Interviewer: A phenylalanine stands out at this site, next to a tyrosine in a loop of an antibiotic biosynthesis monooxygenase from Streptosporangiales. The binder is a nanobody, numbered sequentially rather than by an antibody scheme.

The target sequence is: MAATLMRIWRGWTRRSDADAYETYLLRTGLVGYTGVEGNRGVHMTRRDVGDNTEFCLVSLWDSWGAVRSFAGEDPALAVFYPEDDRFLVDRELVVSHYTIFDST

The starting nanobody is: QVQLQESGGGLVQAGGSLRLSCAKSGRTSDVYMAGWFRQAPGKEREFVAAILWSSGITQYADSVKGRFTILRDKGMNTAYLQMNSLEPEDTAVYYCAAVAPSPGGHGNKLFWGQGTQVTVSS

Here is the predicted structure of the unmutated complex.
Amino acid sequence: MAATLMRIWRGWTRRSDADAYETYLLRTGLVGYTGVEGNRGVHMTRRDVGDNTEFCLVSLWDSWGAVRSFAGEDPALAVFYPEDDRFLVDRELVVSHYTIFDST
Amino acid sequence: QVQLQESGGGLVQAGGSLRLSCAKSGRTSDVYMAGWFRQAPGKEREFVAAILWSSGITQYADSVKGRFTILRDKGMNTAYLQMNSLEPEDTAVYYCAAVAPSPGGHGNKLFWGQGTQVTVSS
């Protein structure tokens, strides 16, 4: 099925922690997305912003039901793991969702 | 289980202030975030503010940013919502939420308070 929803989360580390956080995301975060039925992919991206590194995770979903299987009963809330507190100096607690009206 | 007890709602004139409280009890060790949501008549429930229990990082809905402040007191197991410069559009039932990991799974489990009415008269 084609993706109908995009979910965007952002978090920030110090630059010195960015490589370690990237490795952490690939080890633990990625599995959380790809293991959910109805997930159509995730793009894990980063850029430096001043003294910090901004991470932007863009995930694609085929339904709100799929998003709730990932995020729980209130899908607008971000999902966090125990070690996030070690890395993140700031983070979005509420995440953005967009309806995909066209893609190529 | 987590139980939430809300207080502090009421009637206030526009421009006034109120402070809501939300005390949590029960099995609270897994709660990592507290939040406030609200529901006005004829509208869907909307996010107001959230705070991470451990770090104190906060986020606000754009409509309340600069006017509302979420606080937590870890010793008292209590979250607060300080509401200043209240407007008639802030009239709603305000709900406290506690957020914990879903047991054995991915995602969030939410526990809700009973709601407290805030009415802002013009």

How do they meet?

Designer: That phenylalanine, the target's Phe80, lies against Tyr32 in the binder's CDR1 loop and Leu52 in CDR2. CDR2 also reaches the target's Leu93 and Val94, while CDR3 runs along target residues Phe70 to Tyr81. All structures here, and all verdicts on whether binding rises, falls or holds, are computed rather than measured. Each design is compared with the parent, the best one so far.

Interviewer: What does swapping the binder's asparagine 108 to valine do?

Designer: It brings a large predicted loss. Asn108, in CDR3, hydrogen-bonds to the backbone of the target's Ala71 and Ala78. Valine touches the target's Val79 instead, and that greasy contact seems a poor substitute for those bonds.

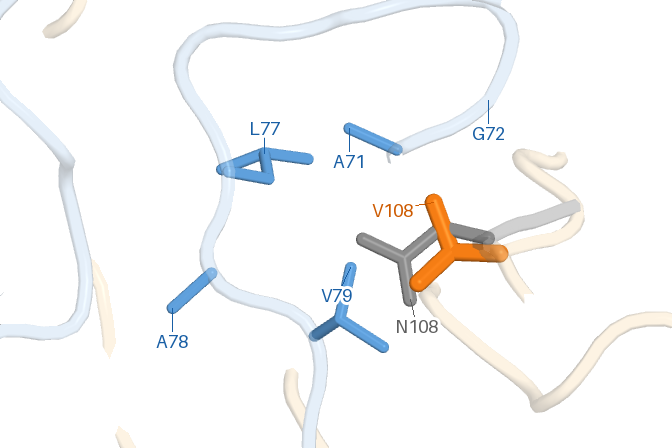
Asparagine 108 to valine near target Ala71, Ala78 and Val79, with the old side chain gray, the new one orange and the target blue. Dashes in these pictures mark polar contacts in a single prediction; the text counts only contacts that most of the models share.

Interviewer: And leucine 110 to arginine, also in CDR3?

Designer: The design ranks far worse. Leu110 rests against the target's Glu73, Asp74 and Leu77, whereas the arginine version has no dependable placement. Despite the nearby acids, this spot may favor nonpolar contact over a positive charge.

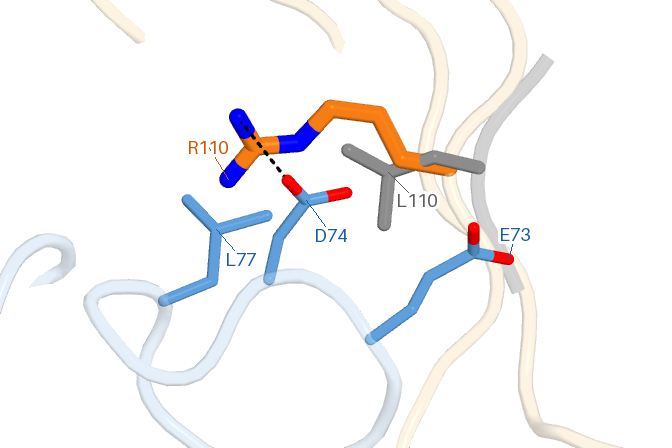
Leucine 110 to arginine, with target Glu73, Asp74 and Leu77.

Interviewer: What about glycine 107 to isoleucine?

Designer: It underperforms badly in silico. Gly107 makes a backbone hydrogen bond with the target's Phe70, and with isoleucine the complex becomes uncertain. A branched side chain may hinder that close approach.

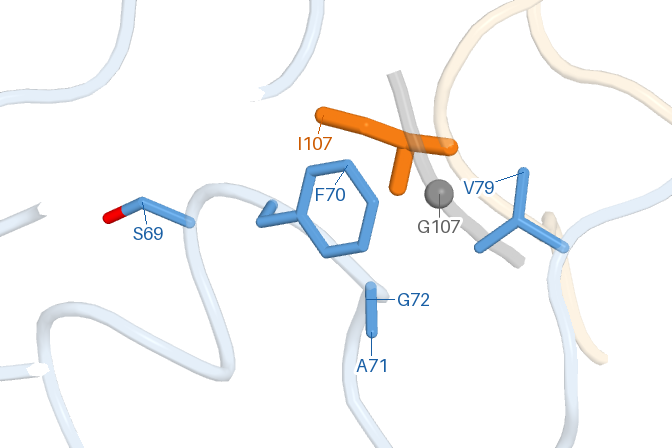
Glycine 107 to isoleucine, with target Phe70, Ala71 and Gly72.

Interviewer: Suppose the swap is asparagine 108 to glutamine?

Designer: That is expected to reduce affinity sharply. No reliable pose emerges to preserve the bonds to the target's Ala71 and Ala78. Glutamine keeps the amide but is longer, so, taken with valine, it suggests that both polarity and reach matter.

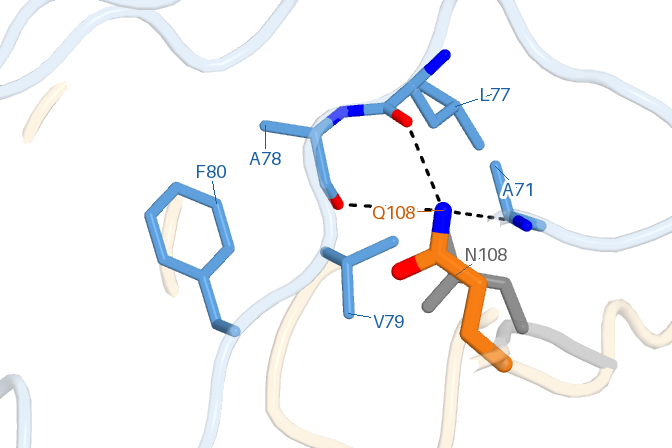
Asparagine 108 to glutamine, with target Ala71, Ala78 and Val79.

Interviewer: In CDR2, how does serine 54 to aspartate fare?

Designer: It ranks worse. Ser54 hydrogen-bonds to the target's Asp85, while aspartate finds no lasting partner, plausibly because it cannot donate that bond and faces a like charge. A new backbone bond from the binder's Asn108 to the target's Glu73 does not compensate.

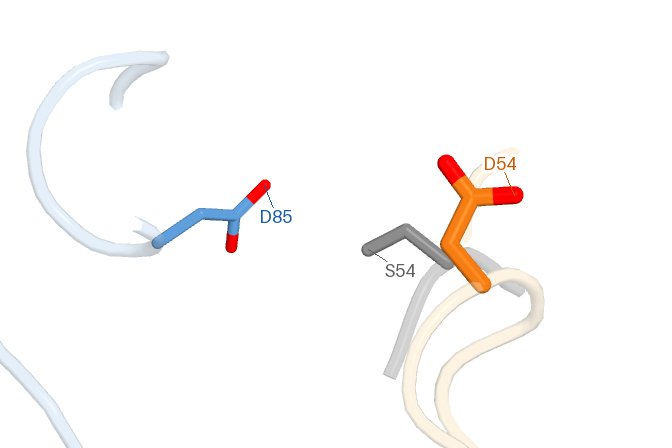
Serine 54 to aspartate, with target Asp85.

Interviewer: What happens with leucine 110 to valine?

Designer: Predicted binding is essentially unchanged, so the parent stays. Valine keeps contact with the target's Asp74 but loses Glu73 and Leu77. A smaller nonpolar side chain is apparently tolerated here.

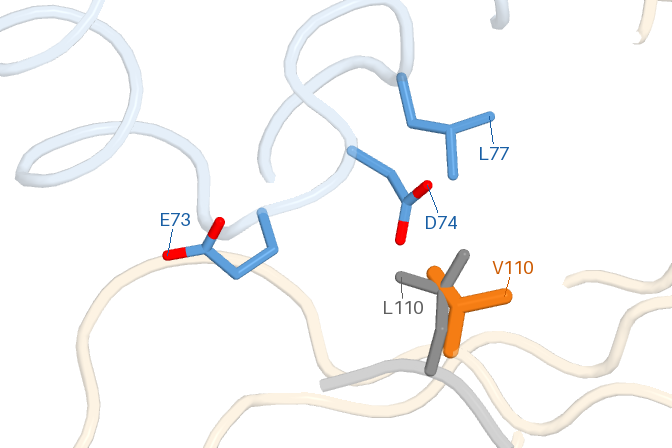
Leucine 110 to valine, with target Glu73, Asp74 and Leu77.

Interviewer: And serine 54 to tyrosine?

Designer: This one underperforms in silico. The bond to the target's Asp85 disappears with nothing stable in its place, and the binder's His106 loses the target's Phe70. Tyrosine has a hydroxyl, but probably holds it too far out. Both swaps here point to a short hydrogen-bond donor.

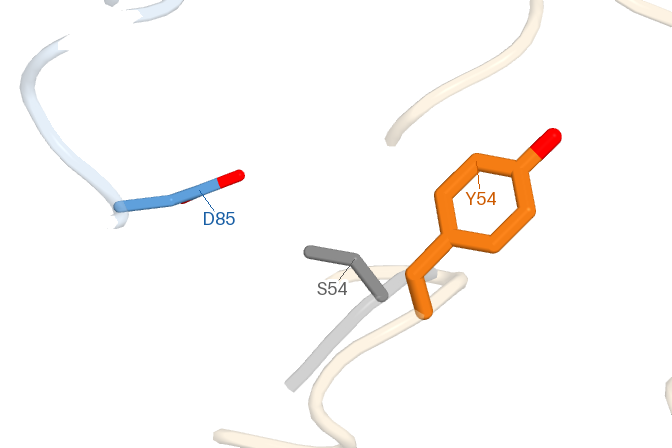
Serine 54 to tyrosine, with target Asp85.

Interviewer: How about glutamine 59 to histidine, in the same loop?

Designer: The predicted loss is large. Gln59 lies along the target's Leu93 and Val94 and hydrogen-bonds to their backbone. The histidine design cannot be placed with confidence, perhaps because a rigid ring cannot copy the flexible amide's geometry.

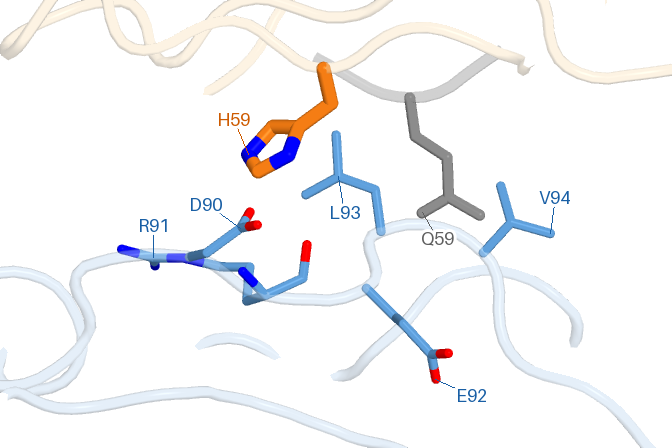
Glutamine 59 to histidine, with target Glu92, Leu93 and Val94.

Interviewer: Over in CDR1, what does tyrosine 32 to glutamate do?

Designer: It ranks far below the parent. Tyr32 sets its ring against the target's Phe80, and with glutamate the binding arrangement is unresolved. A carboxylate is likely a poor partner for that aromatic surface.

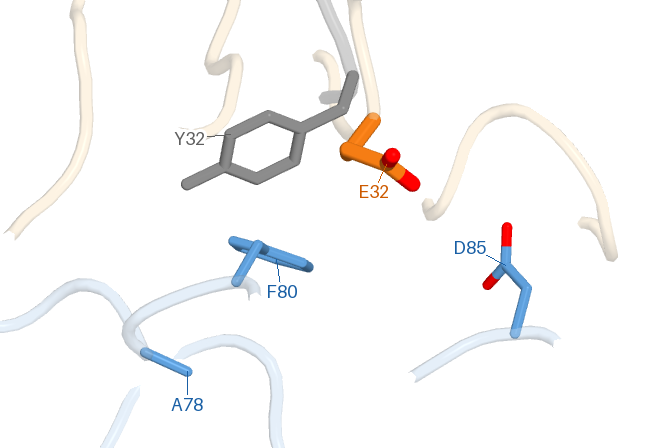
Tyrosine 32 to glutamate, with target Ala78, Phe80 and Asp85.

Interviewer: What of glycine 107 to arginine?

Designer: The swap is expected to reduce affinity. Arginine spreads over the target's Ser69, Phe70, Ala71 and Gly72, but the backbone bond to Phe70 is gone. Its flexibility may explain why it costs less than isoleucine, though glycine seems to fit best.

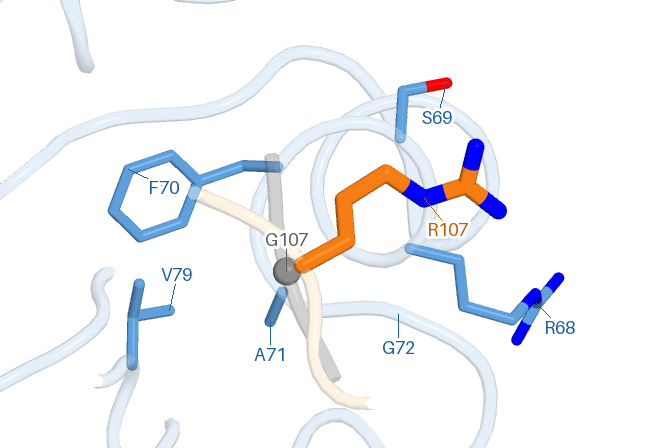
Glycine 107 to arginine, with target Ser69 through Gly72.

Interviewer: And methionine 33 to leucine, in CDR1?

Designer: It underperforms heavily in silico. Both side chains touch the target's Leu93, so that contact does not explain it. Elsewhere, the binder's His106 loses its packing and hydrogen bond with the target's Tyr81, and Leu110 loses the target's Glu73, although Asn108 adds a bond to the target's Ala71 backbone. Leucine's branching may displace CDR3.

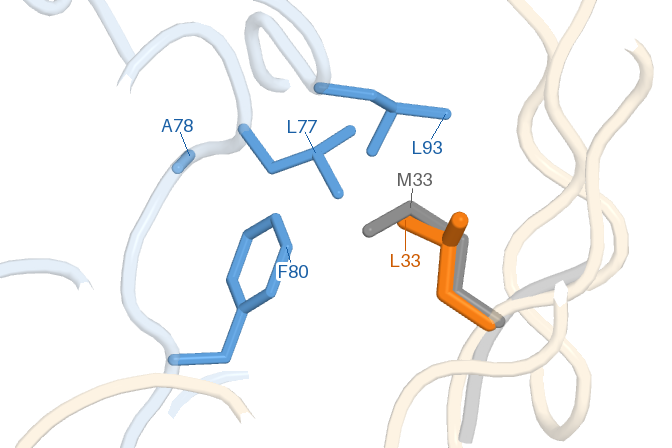
Methionine 33 to leucine, with target Leu77, Phe80 and Leu93.

Interviewer: What follows from alanine 50 to histidine, in CDR2?

Designer: A steep predicted loss. Ala50 sits against the target's Leu93, and the histidine version gives no trustworthy complex. There is probably too little room for a polar ring.

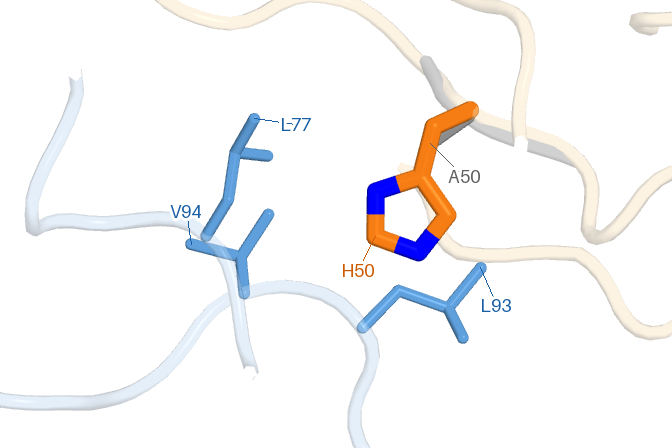
Alanine 50 to histidine, overlaid on the parent's pose, with target Leu77, Leu93 and Val94.

Interviewer: Nearby, how does leucine 52 to arginine do?

Designer: Far worse in the ranking. Leu52 nestles among the target's Phe80, Arg91 and Leu93, while arginine leaves the pose in doubt. It would presumably put a charge into a greasy patch, beside another positive charge.

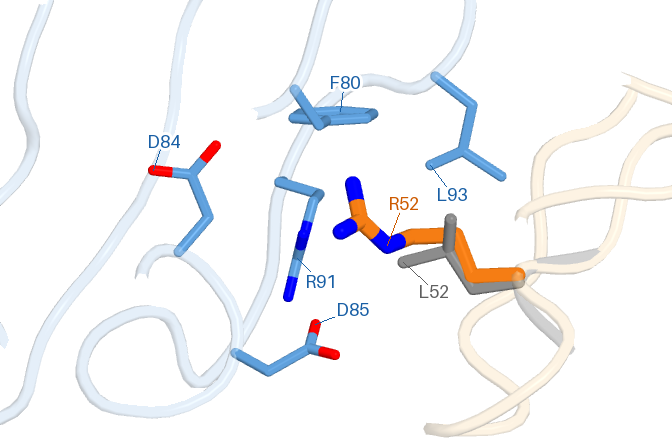
Leucine 52 to arginine, overlaid on the parent's pose, with target Phe80, Arg91 and Leu93.

Interviewer: And between those positions, isoleucine 51 to proline?

Designer: Affinity is expected to fall greatly. Ile51 only grazes the target's Leu93, so direct contact hardly explains why the proline design finds no convincing fit. Proline lacks a backbone NH and may distort the stretch carrying the binder's Ala50 and Leu52.

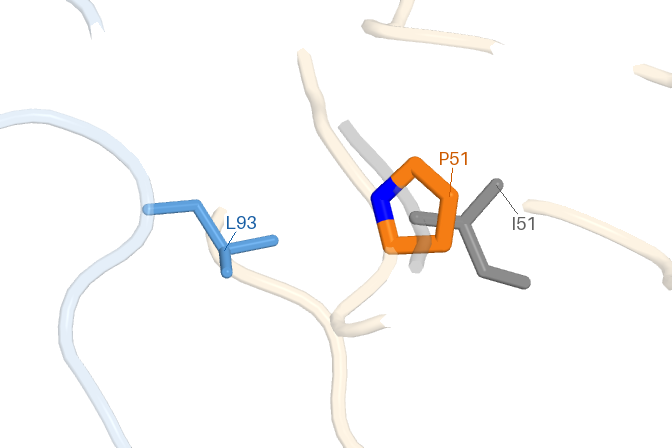
Isoleucine 51 to proline, overlaid on the parent's pose, with target Leu93.

Interviewer: What does leucine 110 to phenylalanine bring?

Designer: It outperforms the parent in silico and takes its place. The ring keeps leucine's contacts with the target's Glu73, Asp74 and Leu77 and adds Gly72. Alongside arginine and valine, this suggests a nonpolar position where a broad ring helps.

Other contacts shift too. The binder's Tyr32 gains a hydrogen bond to the target's Phe80 backbone, and framework residue Phe47 reaches the target's Leu77. His106 trades the target's Phe70 for Val31, and Asn108 loses its backbone-to-backbone bond with the target's Ala71.

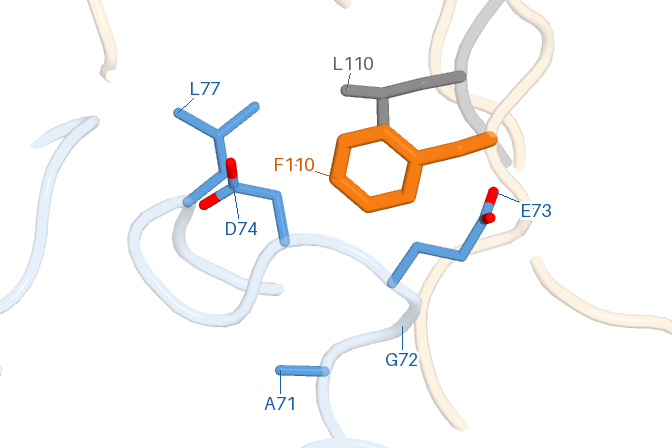
Leucine 110 to phenylalanine, with target Gly72, Glu73, Asp74 and Leu77.

Interviewer: With Phe110 in place, what about isoleucine 57 to aspartate, in CDR2?

Designer: It gives a predicted gain, so the new parent carries both swaps. Ile57 brushes the target's Val89, Asp90, Arg91 and Leu93, and aspartate stays only lightly in touch with Arg91 and Leu93. The binder's Asn108 also settles against the target's Ala71. These contacts leave the gain largely unexplained. A negative charge near Arg91 might help, but no salt bridge appears.

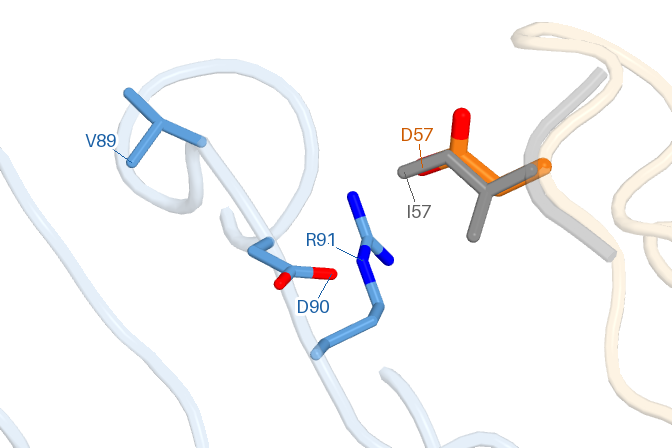
Isoleucine 57 to aspartate, with target Val89, Asp90 and Arg91.

Interviewer: And tyrosine 32 to threonine on that parent?

Designer: The design ranks much worse. Tyrosine's packing and hydrogen bond with the target's Phe80 vanish, and threonine holds no consistent contact. The binder's Leu52 also loses Phe80, and His106 loses its bond to the target's Tyr81. The binder's Met33 picks up the target's Phe80 and Leu93, and Gly105 bonds to Tyr81, without making up the difference. As with glutamate, the missing ring is the likely cause.

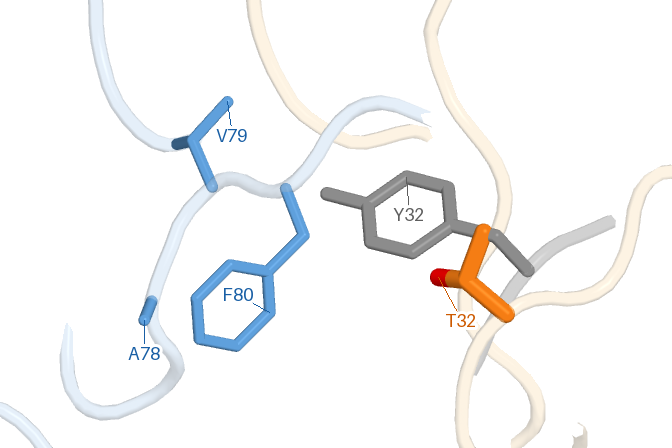
Tyrosine 32 to threonine, with target Ala78, Val79 and Phe80.

Interviewer: Which design comes out best overall?

Designer: The one combining leucine 110 to phenylalanine with isoleucine 57 to aspartate. It ranks far better than the start, and its interface is predicted with confidence.

Its sequence is: QVQLQESGGGLVQAGGSLRLSCAKSGRTSDVYMAGWFRQAPGKEREFVAAILWSSGDTQYADSVKGRFTILRDKGMNTAYLQMNSLEPEDTAVYYCAAVAPSPGGHGNKFFWGQGTQVTVSS

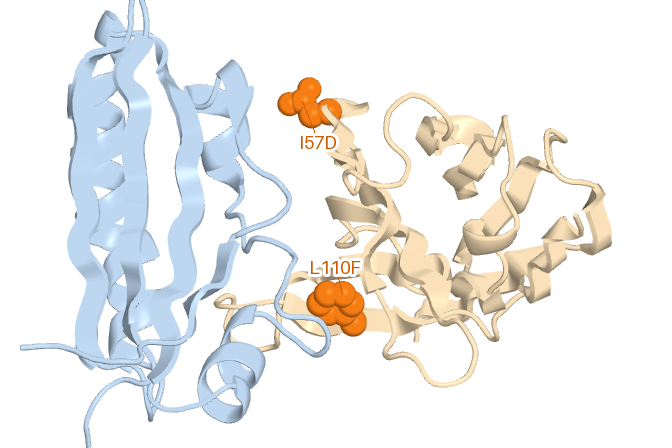
The final complex, with the target pale blue, the binder pale orange and the changed side chains as orange spheres.

Interviewer: So what does this target want from a binder?

Designer: The predictions favor nonpolar cover for its Phe80, Leu93 and Leu77. On the binder, that means a tyrosine ring at 32, unbranched methionine at 33, small alanine at 50, leucine at 52 and phenylalanine at 110. Framework residues Phe37 and Phe47 help cover the target's Leu77, and Trp112 meets its Glu73, though none of these is varied.

They also favor polar groups with the right reach: Ser54 for the target's Asp85, Gln59 for its Leu93 and Val94 backbone, and Asn108 for its Ala71 and Ala78 backbone. His106, also unvaried, bonds to the target's Tyr81, and aspartate is preferred over isoleucine at the binder's peripheral position 57.

They disfavor arginine at binder positions 52 and 110, bulk at 50 and 107, proline at 51, an acid facing the target's Asp85, and removal of the ring at 32. Even similar side chains, such as glutamine at 108 or leucine at 33, are expected to cost much affinity.